User: How does this starting minibinder sit on its target, an archaeal protein adenylyltransferase?

Target: MNRKQIAEEFSKSIDYPEIDKIILFGSVARGEDTEESDIDLLIVSGKKRETKDKLMRKVSDTLLKFGVYISAKVISKEEYENLENTHFISNIKREGVVLG

Starting binder: MPREKARGLALENLRYAEAWYKRGLITEDELQYVRDKVKEFETAKNYLLVLGQIIEYLETLKERIR

In silico complex, binder last:
Amino acid sequence: MNRKQIAEEFSKSIDYPEIDKIILFGSVARGEDTEESDIDLLIVSGKKRETKDKLMRKVSDTLLKFGVYISAKVISKEEYENLENTHFISNIKREGVVLG
Amino acid sequence: MPREKARGLALENLRYAEAWYKRGLITEDELQYVRDKVKEFETAKNYLLVLGQIIEYLETLKERIR
């Protein structure tokens, strides 16, 4: 299973009602990942702390099953909107792949 | 993930376990288990598997603490 498929499976496993958006970005999104690459996810959530706490079990599950680390960054709707003009968010909007 | 980056994550988890021990939230045996796993990490061929085991164990401890 490749890293994009792993990211898709992970996204399905975290279908929590407080999550607004799950975006794959970074080398996997660009198709430039290697066997050493992490999976970079941006998660927009109405409840940052709760989402982050729920994620860690799933992060460990993926690492144990596939040997791949998911680097999940959880931000609020307001943070996502306020950072819209930054290079970070602009790059994600340009190259990111929405998974959920 | 390169071994050096994974080591950083493993050590971060050890620091959490050490803090919990100082607060009386986990036992000395539980802390020693984490220490032993970090040692195992240093020589493991499949170091990402060992990292996963460390994270999993801390998640189990968190569930009891909360």

Advisor: Binder helix 3 lies along a target helix: its L48, L49 and L51 cover target L63 and L64, while its E56 and E63 form salt bridges with target R57. Binder M1, K5 and L9 reach target E36, D38 and Y69. All structures and effects here are computed predictions and may not reflect real binding. Each step mutates the parent, the best design so far.

User: Should G52→P with K62→R go into affinity maturation?

Advisor: No; the pair is predicted to undermine binding. Binder G52 and K62 only graze the target helix, and the variant has no reliable pose. Proline may distort helix 3, though its effect is not isolated.

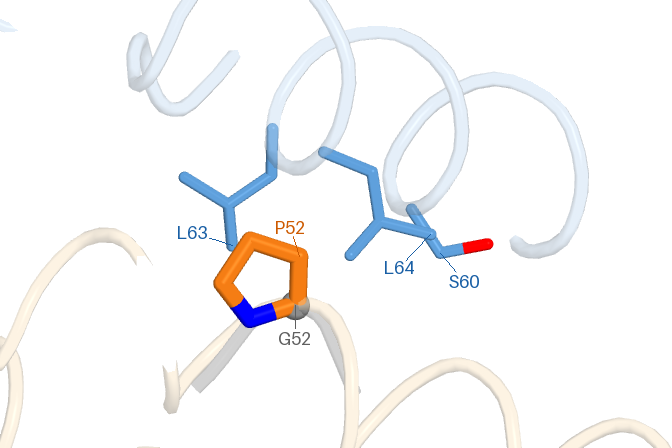
G52→P overlaid on the parent's pose, with the old residue gray, the new orange, and target S60, L63 and L64 blue. Throughout, dashed lines are the polar contacts of just the one model drawn; some don't hold up in repeat predictions, and the text doesn't count them.

User: Does P2→S with L9→P strengthen the binder's hold?

Advisor: No, predicted binding gets weaker. In the parent, P2 brushes target E36 and L9 rests on target Y69; the variant cannot be placed confidently. Proline within helix 1 is a plausible cause.

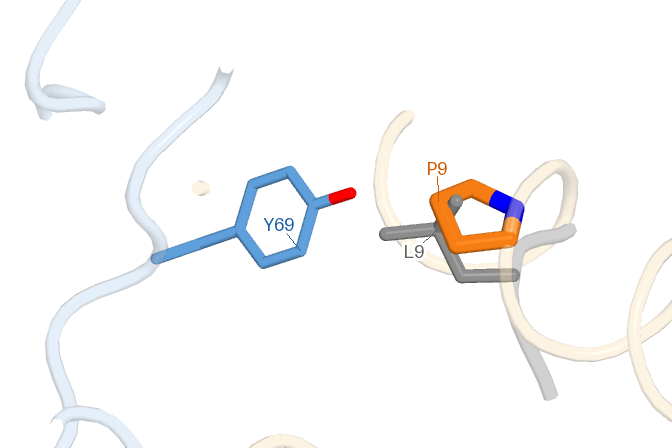
L9→P beside target Y69.

User: Verdict on E59→L?

Advisor: Detrimental, as modelled. E59 in helix 3 lies against target M56 and R57. Leucine leaves the pose uncertain, so contacts cannot explain the decline.

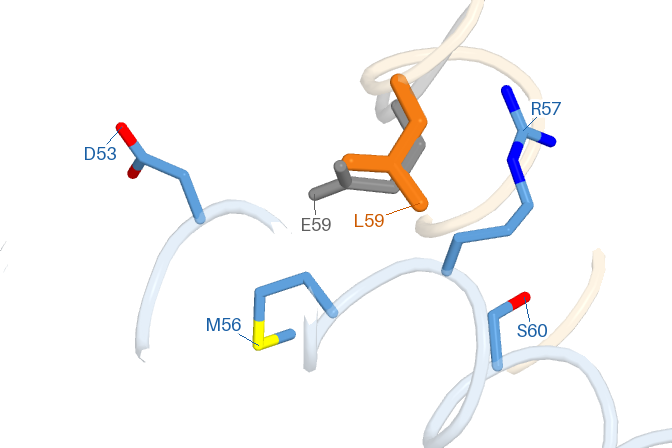
E59→L with target D53, M56, R57 and S60.

User: Rate P2→H with G52→L for affinity.

Advisor: Negative, by prediction, with no dependable pose. Binder G52 sits close to target S60, L63 and L64, where leucine may not fit, although the loop histidine could also contribute.

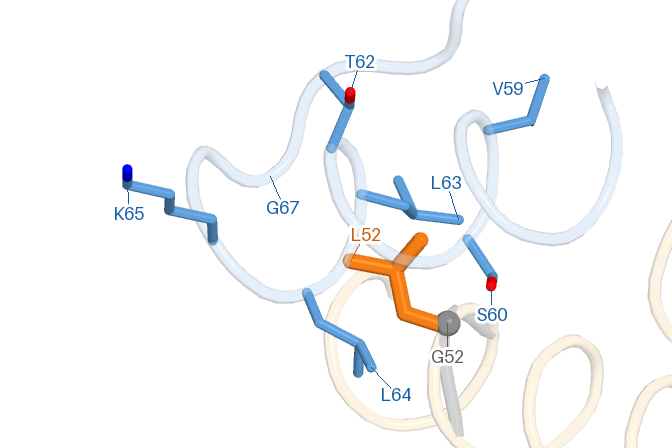
G52→L overlaid on the parent's pose, near target S60, L63 and L64.

User: Should I prioritize L51→M with E63→P?

Advisor: No; expected binding falls. The parent's L51 meets target L63 and its E63 pairs with target R57, but the variant's placement is unclear. Proline removes that charge and may fray helix 3.

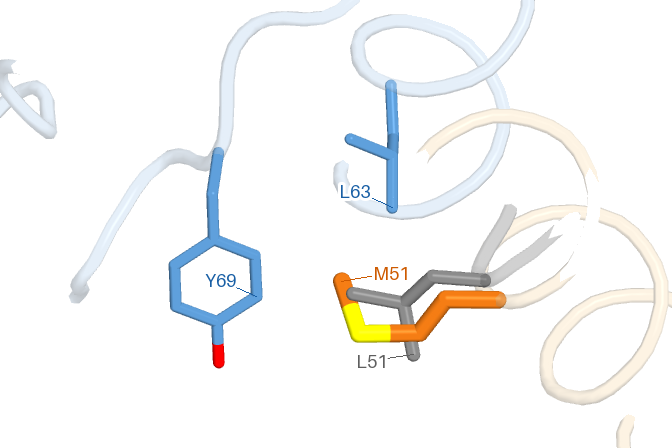
L51→M near target L63 and Y69.

User: Should L58→V go into the maturation round?

Advisor: Yes; it is predicted to boost binding and joins the parent. Neither side chain steadily contacts the target, but binder K62 gains a salt bridge with target D53. Perhaps valine lets helix 3 settle differently.

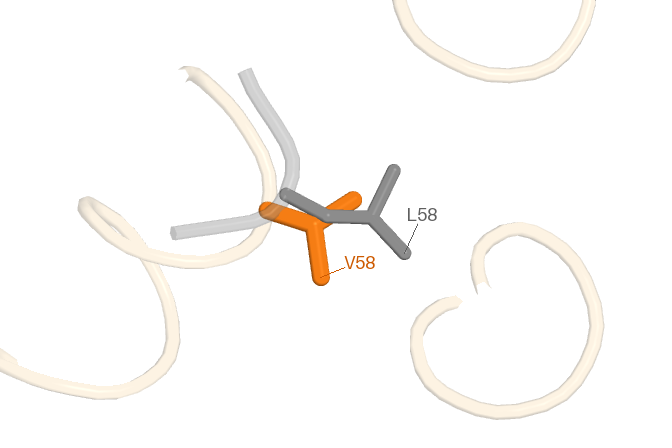
L58→V, with no target residue close enough to draw.

User: Do E56→A and E59→A strengthen the hold?

Advisor: Yes, modelled binding strengthens greatly, and both carry forward. Binder position 56 trades its salt bridge to target R57 and contact with target L64 for a backbone hydrogen bond to R57. Binder A59 nestles against target M56 and R57, while binder V58 and K62 gain packing against target M56 and D53, respectively. Small, helix-favoring alanines may let the helices fit more closely, but neither earns separate credit.

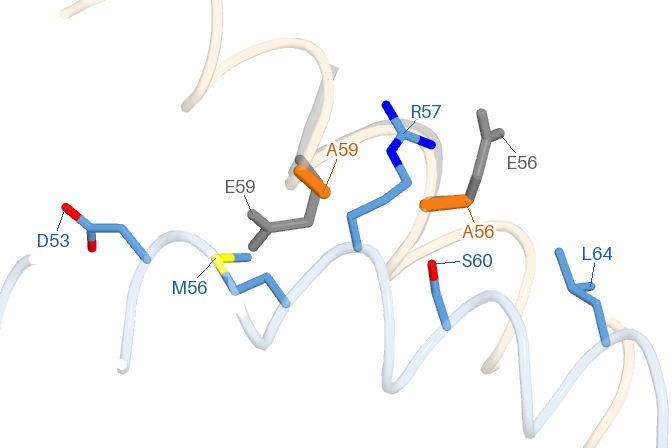
E56→A and E59→A facing target M56, R57, S60 and L64.

User: Verdict on K5→L?

Advisor: Strongly detrimental in the prediction. K5 in helix 1 forms a salt bridge with target D38, whereas leucine makes no lasting contact, suggesting that the charge pair matters.

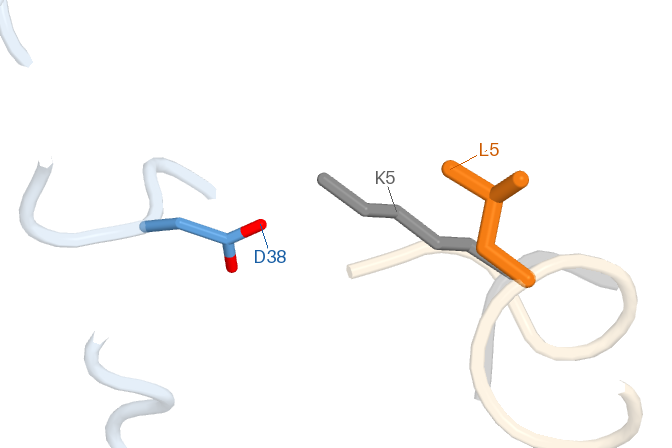
K5→L beside target D38.

User: Is M1→R positive, negative or null for affinity?

Advisor: Very negative, as computed. Binder M1, in the opening loop, hydrogen-bonds backbone to backbone with target E36 and leans on target D38 and Y69. Arginine keeps none of this, and a salt bridge from binder R66 to target D53 also disappears. Methionine appears to anchor this end.

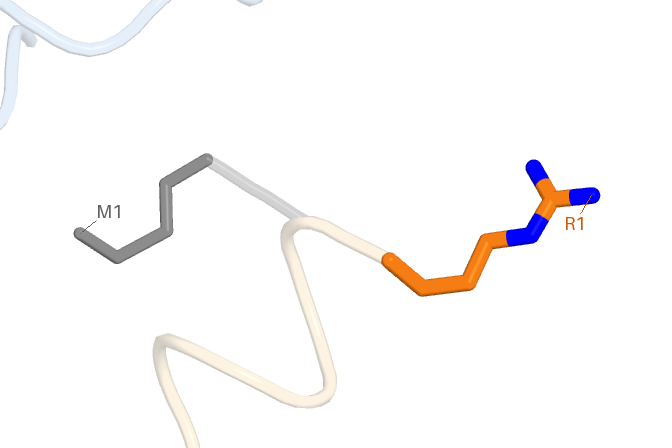
M1→R with the parent overlaid on the new pose and no target residue near enough to draw.

User: Should I prioritize L9→F?

Advisor: No; predicted binding falls. Both residues contact target Y69, so that contact does not explain it. Binder R66 now approaches target R49, possibly adding repulsion.

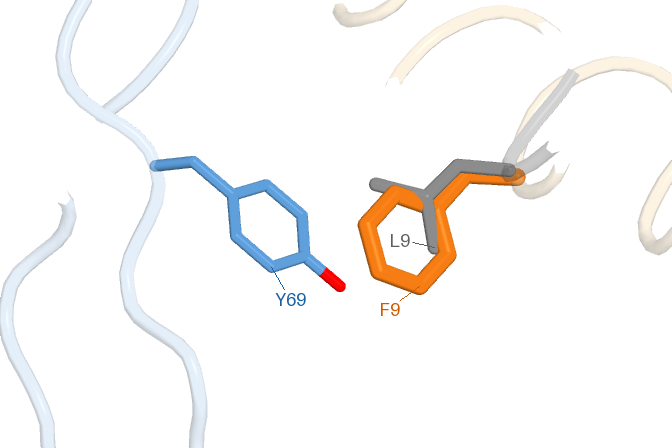
L9→F beside target Y69.

User: Should L9→H with I55→M go into maturation?

Advisor: Yes; the pair is expected to boost binding and enters the parent. Binder H9 keeps the packing against target Y69 and adds a hydrogen bond to it. In helix 3, I55 meets only target S60, while the longer M55 also reaches target V59 and Y69. Binder Y16 replaces V58 against target M56, and binder R66 loses its bridge to target D53. Fuller engagement of the tyrosine may explain the gain.

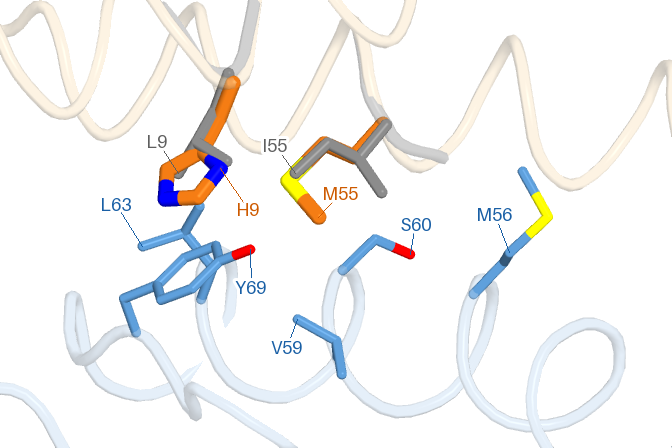
I55→M and L9→H with target V59, S60 and Y69.

User: Does L51→V with G52→F tighten the hold?

Advisor: No, computed binding gets much weaker, and no trustworthy pose emerges. Valine may fall short of target L63, which binder L51 covers, and phenylalanine may crowd the target helix where glycine just fits.

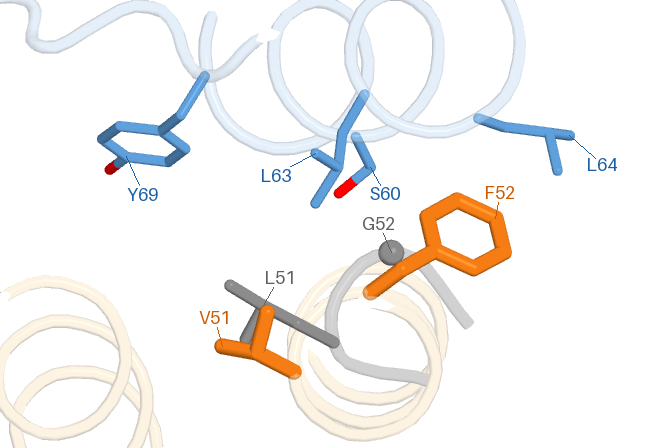
G52→F and L51→V near target S60, L63, L64 and Y69.

User: Verdict on M1→L with V58→F?

Advisor: Predicted to be very detrimental. Binder L1 retains target E36 and Y69 but loses D38. Binder F58 presses on target M56, which valine only skims, yet packing is lost between binder Y16 and target M56, and between binder K62 and target D53. Either mutation could be responsible.

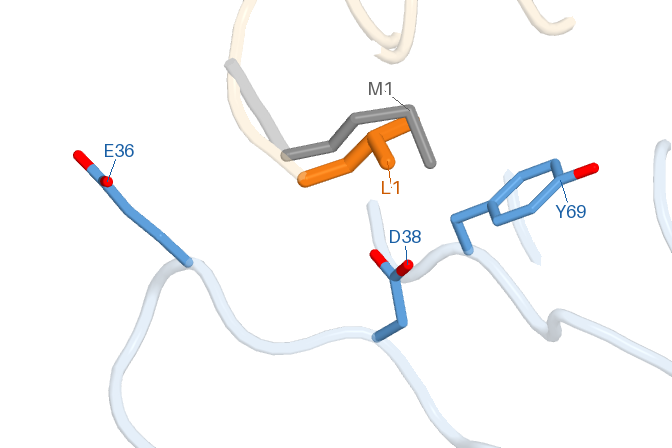
M1→L with target E36, D38 and Y69.

User: Rate A56→D for affinity.

Advisor: Negative, as modelled. Aspartate keeps the backbone hydrogen bond, adds a salt bridge with target R57 and touches target L64, but sits near target D61. Repulsion between the acids may outweigh the added contacts.

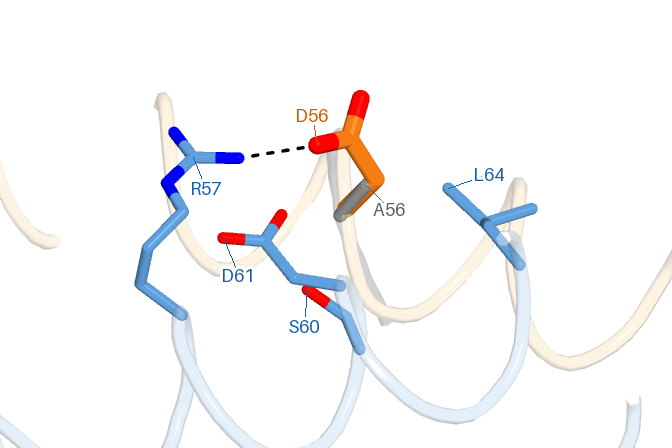
A56→D among target R57, S60, D61 and L64.

User: Should I prioritize M1→L with E63→L?

Advisor: No; expected binding falls sharply. Binder L1 again misses target D38, and leucine at binder position 63 gives up the salt bridge to target R57 with no steady replacement. Both losses may count.

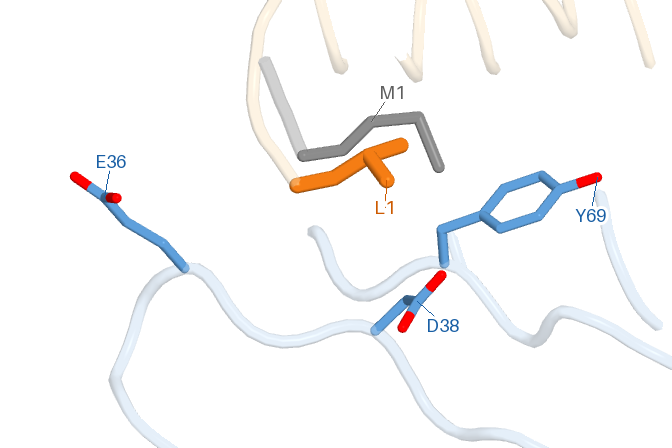
M1→L near target E36, D38 and Y69.

User: Does L48→W belong in the maturation round?

Advisor: No; it is predicted to undermine binding. L48 in helix 3 sits against target L63, while tryptophan merely brushes target L63 and G67. The large ring seems to fit poorly.

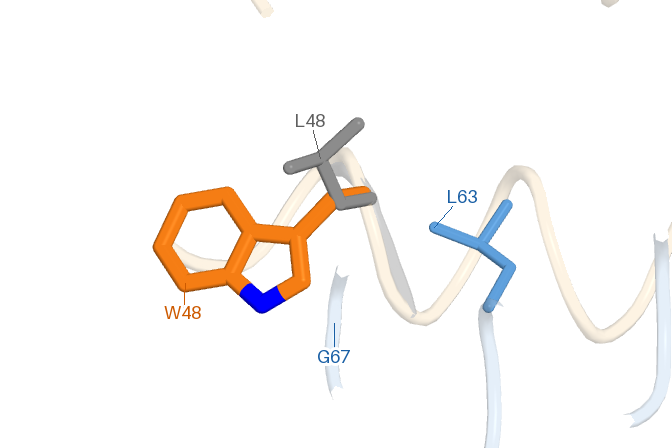
L48→W beside target L63 and G67.

User: Does L48→S with E63→W strengthen the hold?

Advisor: No, modelled binding gets far weaker. Binder S48 scarcely reaches target L63, and target R57 loses both its salt bridge with binder E63 and its hydrogen bond with binder A56. Helix 3 probably loosens at both ends.

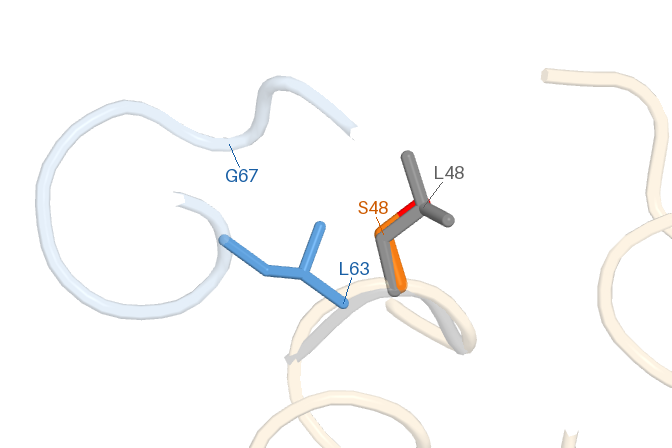
L48→S beside target L63 and G67.

User: Verdict on H9→K with A56→S?

Advisor: About neutral in the prediction, so the parent stays. Binder K9 still lies against target Y69 but lacks histidine's hydrogen bond, while binder S56 adds one to target R57. The effects may cancel, or both may be small.

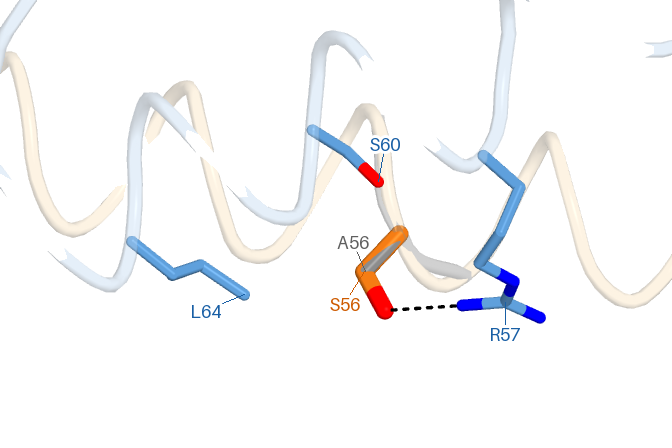
A56→S with target R57, S60 and L64.

User: Which design comes out best, and what does this target want?

Advisor: The best carries L9→H, I55→M, E56→A, L58→V and E59→A, with a confident pose and far better predicted binding than the start.

Its sequence: MPREKARGHALENLRYAEAWYKRGLITEDELQYVRDKVKEFETAKNYLLVLGQIMAYVATLKERIR

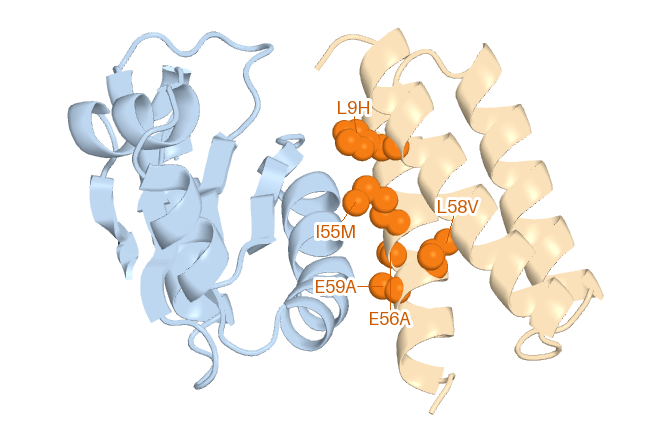
The final complex, with the target pale blue, the binder pale orange and side chains changed from the start as orange spheres.

The predictions favor two anchors. Near the binder's beginning, they favor methionine at 1 against target E36, D38 and Y69, a positive charge at 5 for target D38, and histidine at 9, together with helix 3's M55, around target Y69.

Along helix 3, they favor leucines at 48 and 51 against target L63, small uncharged residues at 56 and 59 beside target R57, and compact valine at 58. Binder K62 and E63 supply complementary charges for target D53 and R57.

They disfavor aspartate at binder position 56, tryptophan at 48 and leucine at 59. Helical prolines, bulk at binder G52 and loss of binder E63 also look worth avoiding, though that evidence comes only from paired mutations.